# Variants of an antibody Fv against an archaeal ArsR-type protein

The target was an HTH arsR-type domain-containing protein from Candidatus Bathyarchaeota.

Target sequence: MTLQTSQQKMCFALNNPIRCWIIELLKSNSALSSHDLSNLLHISLGKCHYHLDNLTDLVKQDHENRYFLSKEGLKAFHLLVQT

Starting Fv, numbered sequentially along each chain: VH: DVQLQESGPSLVKPSQTLSLTCSVTGDFKPYDFFSWIRKFPGNRLEYMGYVDSLDFPLYNPSLKSRISITRDTSKNQYYLDLNSVTTEDTATYYCANSGQGYWGQGTLVTVSA VL: DIVLTQSPATLSVTPGNSVSLSCRASQSIGNLLHWYQQKSHESPRLLIKYASRLESGIPSRFSGSGSGTDFTLSINSVETEDFGMYFCQQSIRLPYTFGGGTKLEIK

Co-folded model of the target and the binder:
């Protein structure tokens, strides 16, 4: 099995509380830098980038290197708040 | 720059539906969303909710049974419907953009028999 | 819901003096606290994002500080155009609650 489905990738991303928090923070606060995120999450910048790398399809960067939700990231957020 | 303008009736009778429109113009980011906020007499502000670019609504739980927020992207308009209003819904209603702090001028809606 | 408590409710000041306005959150909100000014018959105006980031076009006499639960808006040398209401708002989770406001008025 060499290619994972979009659903499998989203399940992997959301099966970690830090990545779920990143999704929620980026929804409520438009665009945030990795420094903003690491400070809000109380984790190192390196650990923050590790989690952002595991969100590659769910987050994008603007021309000022601030992260925001892609369309798939917005779908992921809706799954997190689905109730 | 983003400009927002609320429009709709200024007087609504109890038990009816309050319906307002927010018209948005200018340059906004693809991740912007537009929220409804109201200010009661006595200067208390209440965040009401928004609808996102996938038409998923996110509402203040206190209003969830009565509120509907929708949009028309071809007109850049956002709509608030608040059902079954009472005099306690008398407030100035604002729309606002999320990440940039732009607010409309607000519209006072009075709920009175 | 996260409760934001602003104090004092009213602050009387002579122009030229400096003031500090307090906002306290019922639980930690990191730096996701924003300050607004609202003058009579006007809409709210964003002054400060993320506790301390001064918005473009806002005079440098305004500054913000704090993180976690305790936040302060400072106005150095208050000017006559600064009188009005000041609100804090959190954006960490829905509903994005506001403080009850501080009225800044002329002494």
């Amino acid at each position: 099995m060499t290619l994972q489905t979009s659903q499998q990738k989203m399940c992997f991303a959301l099966n970690n509380p830090i990545r779920c928090w990143i999704i929620e923070l980026l929804k409520s606060n438009s665009a945030l830098s990795s420094h903003d995120l690491s400070n809000l999450l109380h984790i190192s910048l390196g650990k923050c980038h590790y989690h952002l790398d595991n969100l590659t399809d769910l987050v994008k960067q603007d021309h000022e290197n601030r992260y925001f939700l892609s369309k798939e990231g917005l779908k992921a957020f809706h799954l997190l708040v689905q109730t | 720059d983003v400009q927002l303008q609320e429009s709709g009736p200024s007087l609504v009778k109890p038990s009816q539906t309050l319906s307002l429109t927010c018209s948005v113009t200018g340059d906004f980011k693809p991740y912007d969303f537009f929220s409804w906020i109201r200010k009661f007499p006595g200067n208390r502000l209440e965040y009401m909710g928004y609808v996102d670019s996938l038409d998923f609504p996110l509402y203040n739980p206190s209003l969830k049974s009565r509120i509907s927020i929708t949009r028309d992207t071809s007109k850049n308009q956002y709509y608030l419907d608040l059902n079954s209003v009472t005099t306690e819904d008398t407030a100035t209603y604002y729309c606002a953009n999320s990440g940039q702090g732009y607010w409309g001028q607000g519209t006072l809606v009075t709920v009175s028999a | 819901d996260i409760v934001l408590t602003q104090s004092p409710a009213t602050l009387s000041v002579t122009p030229g003096n400096s003031v500090s306005l307090s906002c306290r959150a019922s639980q930690s909100i990191g730096n996701l606290l924003h300050w607004y000014q609202q003058k009579s018959h006007e809409s709210p105006r964003l002054l400060i994002k993320y506790a301390s980031r001064l918005e473009s076009g806002i005079p440098s006499r305004f500054s913000g500080s704090g993180s976690g639960t305790d936040f302060t808006l400072s106005i150095n040398s208050v000017e006559t155009e600064d009188f009005g209401m000041y609100f804090c708002q959190q954006s960490i989770r829905l509903p994005y609650t506001f403080g009850g406001g501080t009225k800044l008025e002329i002494k």

All structures and binding changes described here were computed, not measured.

## 1. VH 58 with VL 91 and 92

The first variant combined VH Leu58→Tyr (CDR-H2) with VL Ser91→His and Ile92→Thr (CDR-L3). VH Leu58 had packed against target Phe77, VL Ser91 had hydrogen-bonded to target Asn29, and VL Ile92 had grazed target Leu25 and Ser28.

Predicted affinity was essentially unchanged, and the starting design remained the incumbent. The new residues made little contact, but VL Tyr50 gained a hydrogen bond to target Asn29 and VH Phe33 met target Lys27, possibly offsetting the losses.

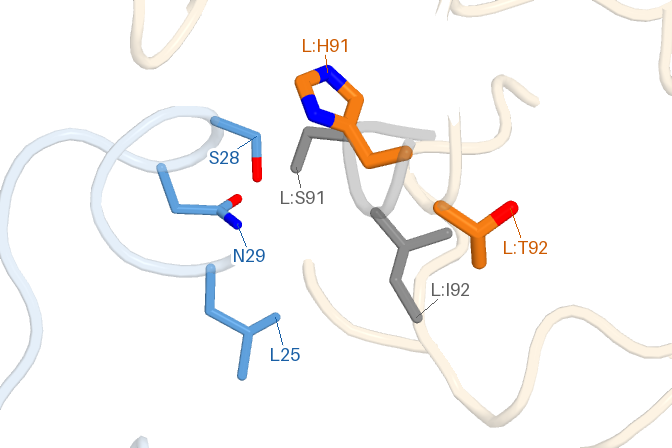
VL Ser91→His and Ile92→Thr near target Leu25, Ser28 and Asn29, with old side chains gray, new ones orange and target residues blue. Dashes in these pictures mark polar contacts in a single prediction; some don't hold up in repeat predictions, and the text doesn't count them.

## 2. VH 31, 52 and 58

VH Tyr31→Thr (CDR-H1) was joined by VH Asp52→Trp and Leu58→Ser (CDR-H2). On the target, the tyrosine had covered Ser30, Ala31 and Phe68, and the leucine Phe77. The aspartate had formed a salt bridge with target Lys27, hydrogen-bonded to His78 and touched Leu74.

The variant was far inferior by the score. It yielded no reliable binding geometry, and the loss could not be assigned to any one change.

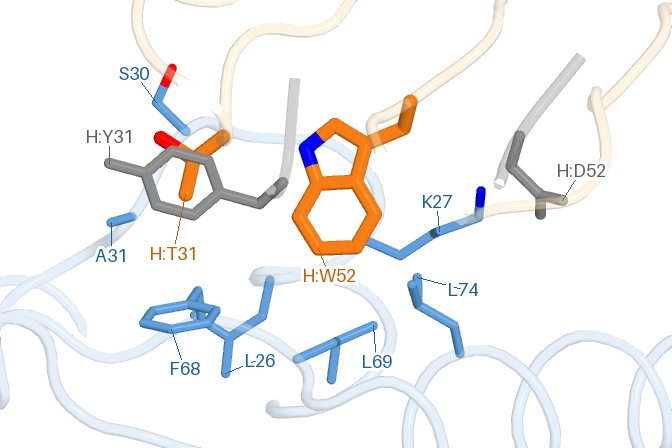
VH Tyr31→Thr and Asp52→Trp with target Lys27, Ser30, Ala31, Phe68 and Leu74.

## 3. VH 52

VH Asp52→Leu alone put a hydrocarbon of similar size in place of the carboxylate between target Lys27 and His78.

Predicted affinity was much lower, and the Fv could not be placed with confidence. Leucine offers neither charge nor hydrogen bonding, which probably left both polar target residues poorly satisfied.

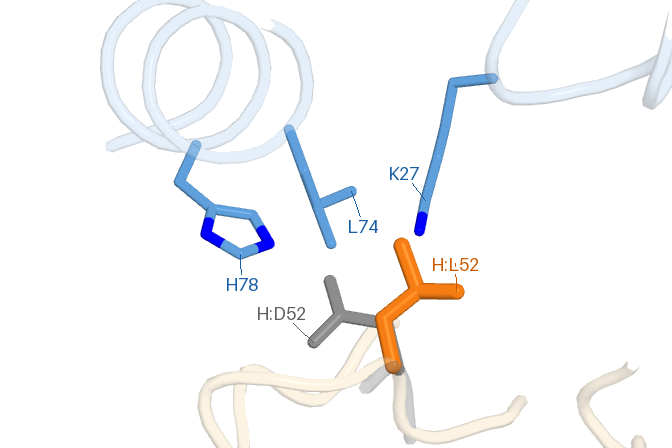
VH Asp52→Leu, overlaid on the earlier design's pose, with target Lys27, Leu74 and His78.

## 4. VL 30

VL Gly30→Ile added a side chain in CDR-L1, where glycine had only brushed target Leu40.

The modelled interface improved, and the variant became the incumbent. The isoleucine packed against target Leu40, a plausible hydrophobic gain. Hydrogen bonds also appeared from VH Ser98 to target Ser30 and from VL Tyr96 to the backbone of target Ser28, so the benefit may have been partly indirect.

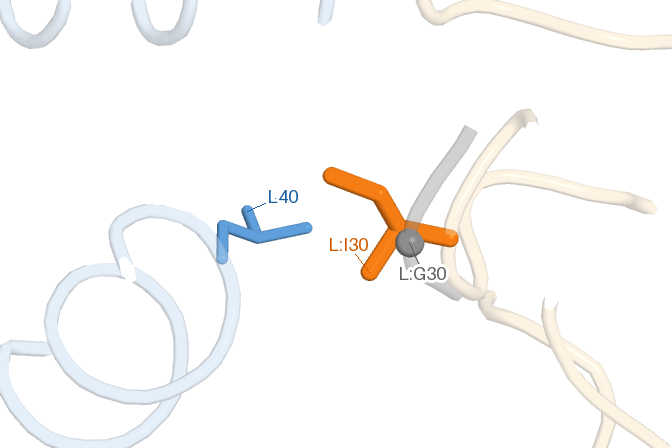
VL Gly30→Ile beside target Leu40.

## 5. VL 50

VL Tyr50→Val, in CDR-L2, replaced a ring that had rested on target Leu32.

The variant was inferior to the incumbent by the score. Valine seemed too short, scarcely reaching that leucine. Both newly acquired hydrogen bonds were lost, as was one from VH Tyr31 to target Asp62, and fresh contacts from VL Asn31, Leu32 and His34 evidently did not compensate.

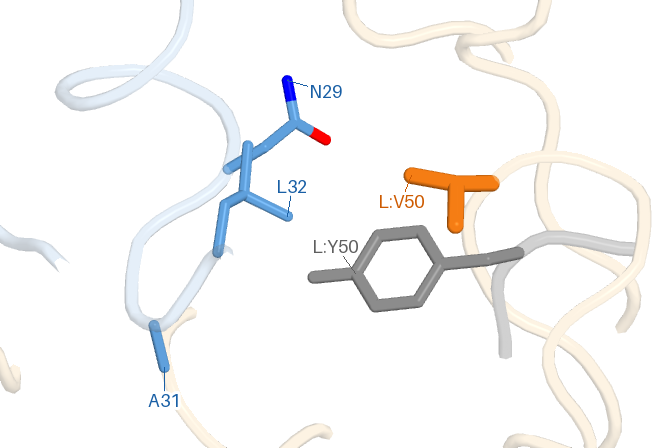
VL Tyr50→Val with target Asn29, Ala31 and Leu32.

## 6. VH 28 and 30 with VL 94

This variant carried VH Phe28→Ser and Pro30→Tyr (CDR-H1) and VL Leu94→Ser (CDR-L3). Only the proline had made a steady contact, with target Phe68.

Predicted affinity was lower. VH Tyr30 packed against target Ala31, Asp62 and Phe68 and hydrogen-bonded to Asp62, while VH Tyr31 lost its hold on target Ser30, Ala31 and Asp62. One tyrosine had largely displaced the other. Neither serine engaged the target, and the responsible change remained unresolved.

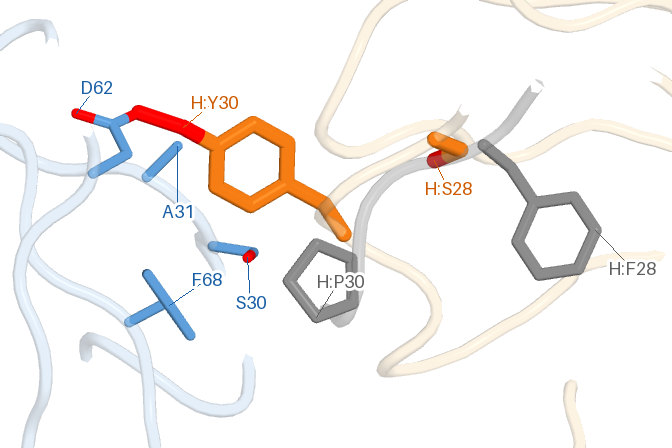
VH Pro30→Tyr and Phe28→Ser with target Ser30, Ala31, Asp62 and Phe68.

## 7. VH 31 and 56 with VL 96

Three aromatic residues were replaced through VH Tyr31→Ala, VH Phe56→Leu (CDR-H2) and VL Tyr96→Ala (CDR-L3). They had contacted, respectively, target Ser30, Ala31, Asp62 and Phe68; target His78; and the backbone of target Ser28.

The modelled interface deteriorated sharply, leaving no dependable pose. Removing rings from three loops at once may have cost too much complementary surface.

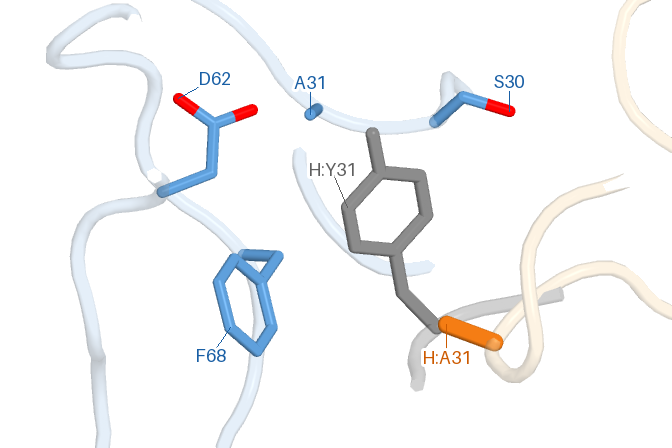
VH Tyr31→Ala with target Ser30, Ala31, Asp62 and Phe68.

## 8. VH 30, 31 and 53

VH Pro30→Phe, Tyr31→Asn and Ser53→Ala were made together. The first two residues had shared target Phe68, while the serine, in CDR-H2, had lightly touched target Lys71 and Leu74.

By the score, the variant was greatly inferior, and its placement was uncertain. Loss of the tyrosine ring was a plausible but unisolated cause.

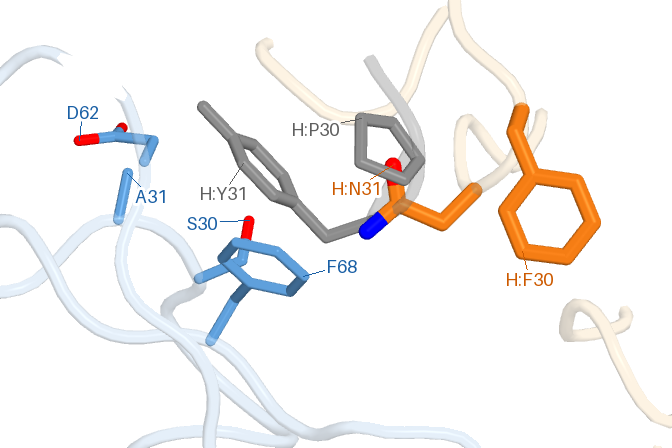
VH Tyr31→Asn and Pro30→Phe with target Ser30, Ala31, Asp62 and Phe68.

## 9. VH 54 with VL 53 and 91

VH Leu54→Val (CDR-H2) accompanied VL Arg53→Met (CDR-L2) and Ser91→Asn. The leucine had lain along target Lys71, Leu74 and Lys75 in a helix, the arginine had paired with target Asp36, and the serine had bonded to target Asn29.

The variant had lower predicted affinity, and its pose shifted. Valine kept only target Lys71, methionine traded the salt bridge for packing on target Leu40, and asparagine bonded to target Ser28 instead. Any of these could have contributed.

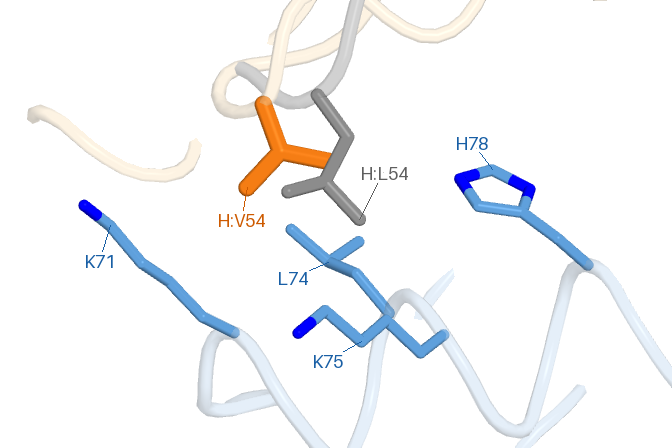
VH Leu54→Val with target Lys71, Leu74, Lys75 and His78.

## 10. VL 96

VL Tyr96→His substituted a smaller polar ring for one that had hydrogen-bonded to the backbone of target Ser28.

The variant was superior by the score and replaced the incumbent. Histidine kept that bond and added another to the same serine, which the VL Ser91 backbone now also engaged. The compact ring probably allowed a fuller hydrogen-bond network at the end of this target helix.

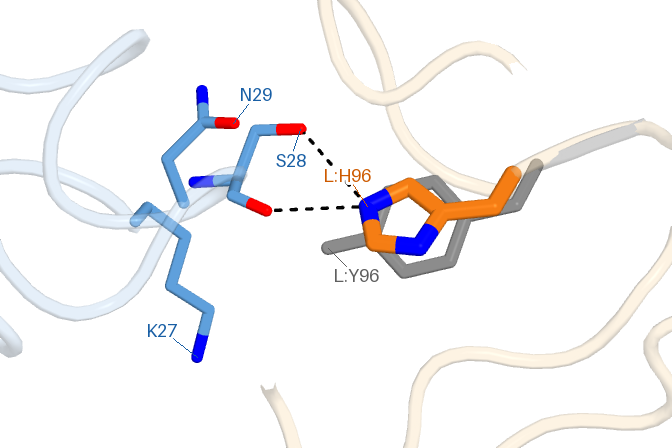
VL Tyr96→His with target Lys27, Ser28 and Asn29.

## 11. VH 31

VH Tyr31→Arg was tested alone. In the new incumbent, this tyrosine packed against target Ser30, Ala31 and Phe68 and hydrogen-bonded to target Arg66.

Predicted affinity was markedly lower. Arginine still touched target Ala31 and Phe68 and formed a salt bridge with Asp62, but VH Pro30 lost target Phe68 and VL Leu94 lost target Lys27. A flexible, charged chain apparently could not stand in for the flat ring.

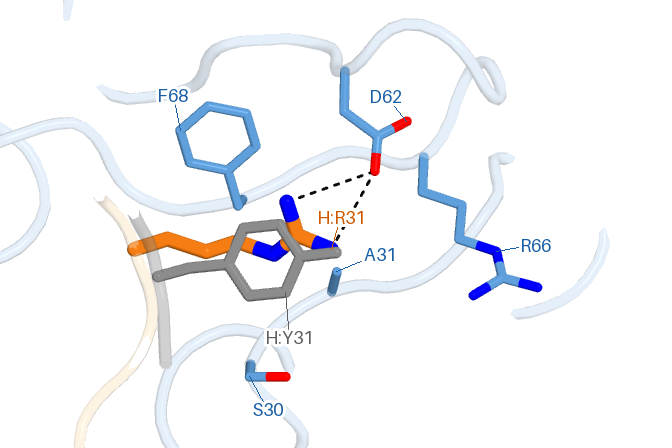
VH Tyr31→Arg with target Ser30, Ala31, Asp62, Arg66 and Phe68.

## 12. VH 31

VH Tyr31→Thr, now on its own, kept a hydroxyl but removed the ring from the same target patch around Ala31 and Phe68.

A large deterioration of the modelled interface followed. Threonine reached only target Phe68, and VL Leu94 left target Lys27 and Ser28. Together with the arginine result, this suggested that the position needed a broad aromatic face.

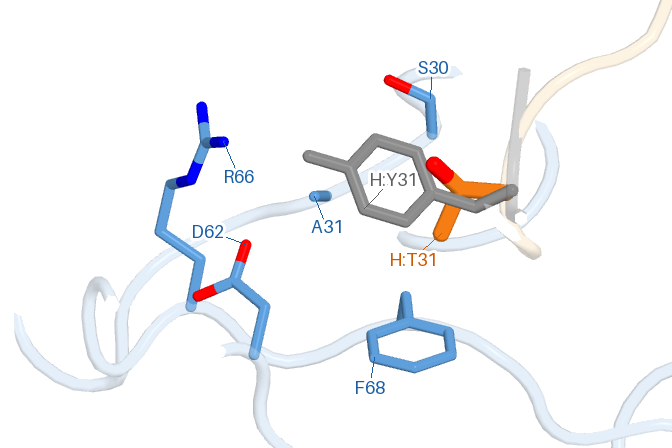
VH Tyr31→Thr with target Ser30, Ala31, Asp62, Arg66 and Phe68.

## 13. VH 52

VH Asp52→Gln placed a longer, neutral amide where the aspartate had linked target Lys27 and His78.

The variant was far inferior by the score. Glutamine made just a hydrogen bond to target Lys27. VH Asp55 took over the salt bridge and the bond to target His78, while VH Leu54 lost target Leu74 and Lys75. The loop seemingly supplied another carboxylate at the expense of packing.

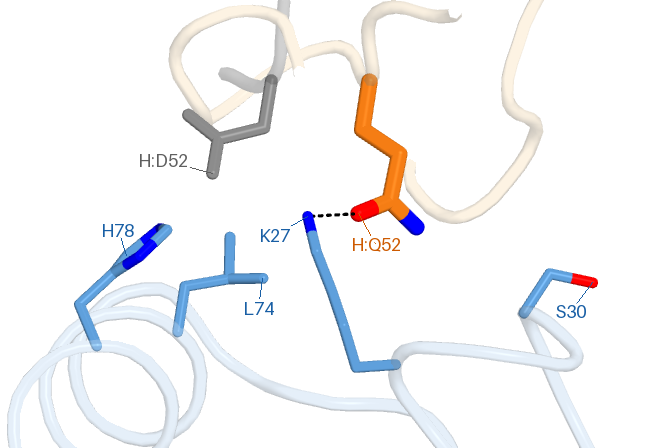
VH Asp52→Gln with target Lys27, Ser30, Leu74 and His78.

## 14. VL 30

VL Ile30→Gly restored the original residue, removing the side chain that packed against target Leu40.

Predicted affinity stayed about level, and the incumbent kept its isoleucine. Glycine made only marginal contact, while the VL Arg93 backbone gained a hydrogen bond to target Ser28. With VL His96 present, the isoleucine appeared dispensable, so its earlier benefit may have depended on context.

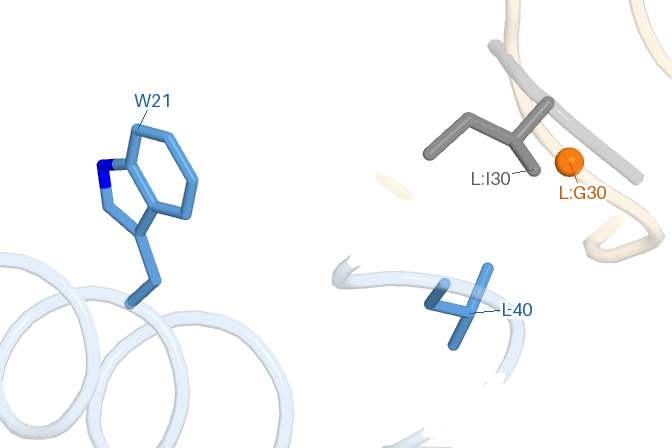
VL Ile30→Gly with target Trp21 and Leu40.

## 15. VH 52

VH Asp52→Glu preserved the charge facing target Lys27 and His78 but added one methylene group.

The modelled interface deteriorated severely. Glutamate retained both polar interactions and touched target Leu74, although VH Tyr50 lost a hydrogen bond to target Lys27. The contacts did not explain so large a loss. Given the leucine and glutamine results, the site probably required aspartate's short reach as well as its charge.

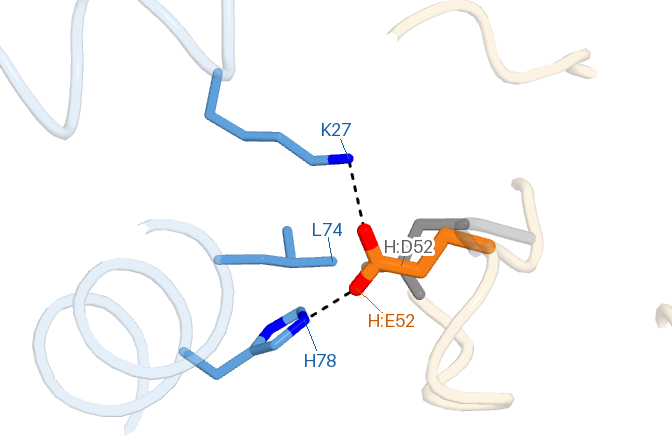
VH Asp52→Glu with target Lys27, Leu74 and His78.

## 16. VH 30 with VL 92 and 95

VH Pro30→Tyr was combined with VL Ile92→Leu and Pro95→Leu in CDR-L3. VH Pro30 had packed against target Phe68, VL Ile92 had skimmed target Leu25 and Ser28, and VL Pro95 had made no lasting contact.

Predicted affinity was higher, and all three changes entered the incumbent. VH Tyr30 covered target Ser30, Ala31 and Phe68 and hydrogen-bonded to Asp62 and Arg66. VH Tyr31 moved to target Ser70 and Lys71, and VH Asp32 bonded to target Ser30. VL Leu92 reached target Trp21, whereas VL Leu95 stayed clear. The wider coverage may have helped, but no change could be credited alone, particularly as VH Tyr30 had also featured in the inferior variant 6.

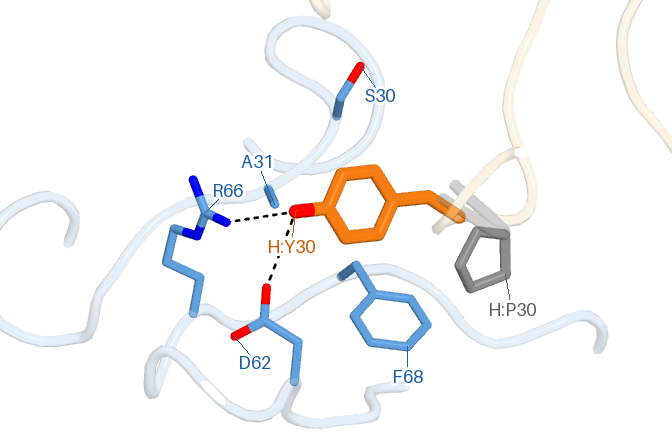
VH Pro30→Tyr with target Ser30, Ala31, Asp62, Arg66 and Phe68.

## 17. VH 52 and 53 with VL 91

VH Asp52→Glu and Ser53→His were paired with VL Ser91→Phe. The aspartate had engaged target Lys27, Leu74 and His78, VH Ser53 had grazed target Leu74, and VL Ser91 had hydrogen-bonded to target Ser28 and Asn29.

Predicted affinity was far lower, with no trustworthy pose. Glutamate alone had been very costly in variant 15, and the two bulkier residues may have added crowding.

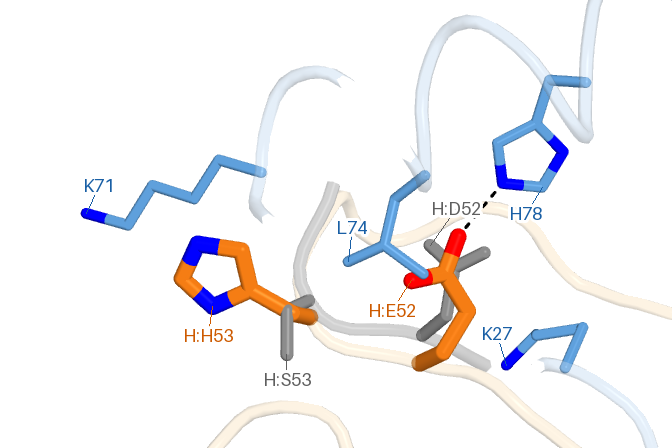
VH Asp52→Glu and Ser53→His with target Lys27, Lys71, Leu74 and His78.

## Final design and target preferences

Variant 16 was the best overall, far superior to the start by the score and with a confidently modelled interface. It carried VH Pro30→Tyr and VL Gly30→Ile, Ile92→Leu, Pro95→Leu and Tyr96→His.

Final sequence: VH: DVQLQESGPSLVKPSQTLSLTCSVTGDFKYYDFFSWIRKFPGNRLEYMGYVDSLDFPLYNPSLKSRISITRDTSKNQYYLDLNSVTTEDTATYYCANSGQGYWGQGTLVTVSA VL: DIVLTQSPATLSVTPGNSVSLSCRASQSIINLLHWYQQKSHESPRLLIKYASRLESGIPSRFSGSGSGTDFTLSINSVETEDFGMYFCQQSLRLLHTFGGGTKLEIK

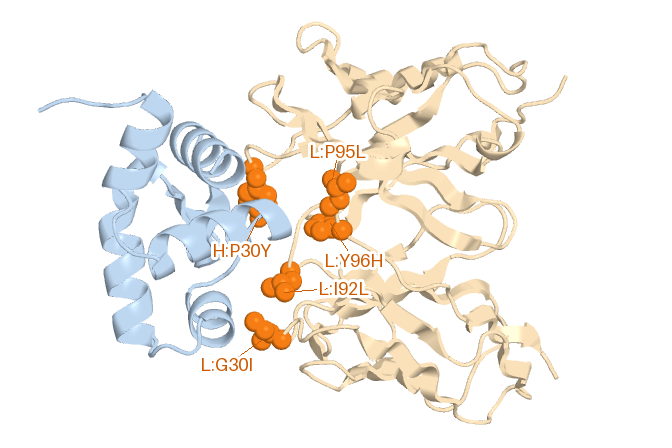
The final complex, with the target pale blue, the binder pale orange and side chains differing from the start as orange spheres.

The predictions most clearly favored aspartate at VH 52, between target Lys27 and His78, and tyrosine at VH 31. In the final design, a second tyrosine at VH 30 covered target Ala31 and Phe68 and bonded to Asp62 and Arg66. At target Ser28 and Asn29, the models preferred compact hydrogen-bonding residues, with VL His96 working alongside VL Ser91.

Target Leu32 was better served by tyrosine than valine at VL 50. Less firmly, the predictions supported aliphatic side chains at VL 30, VL 92 and VH 54, facing target Leu40, Trp21 and Leu74 respectively, and VL Arg53 opposite target Asp36.

Above all, they argued against lengthening or neutralizing VH Asp52 and against removing the ring of VH Tyr31, even when the replacement formed a salt bridge.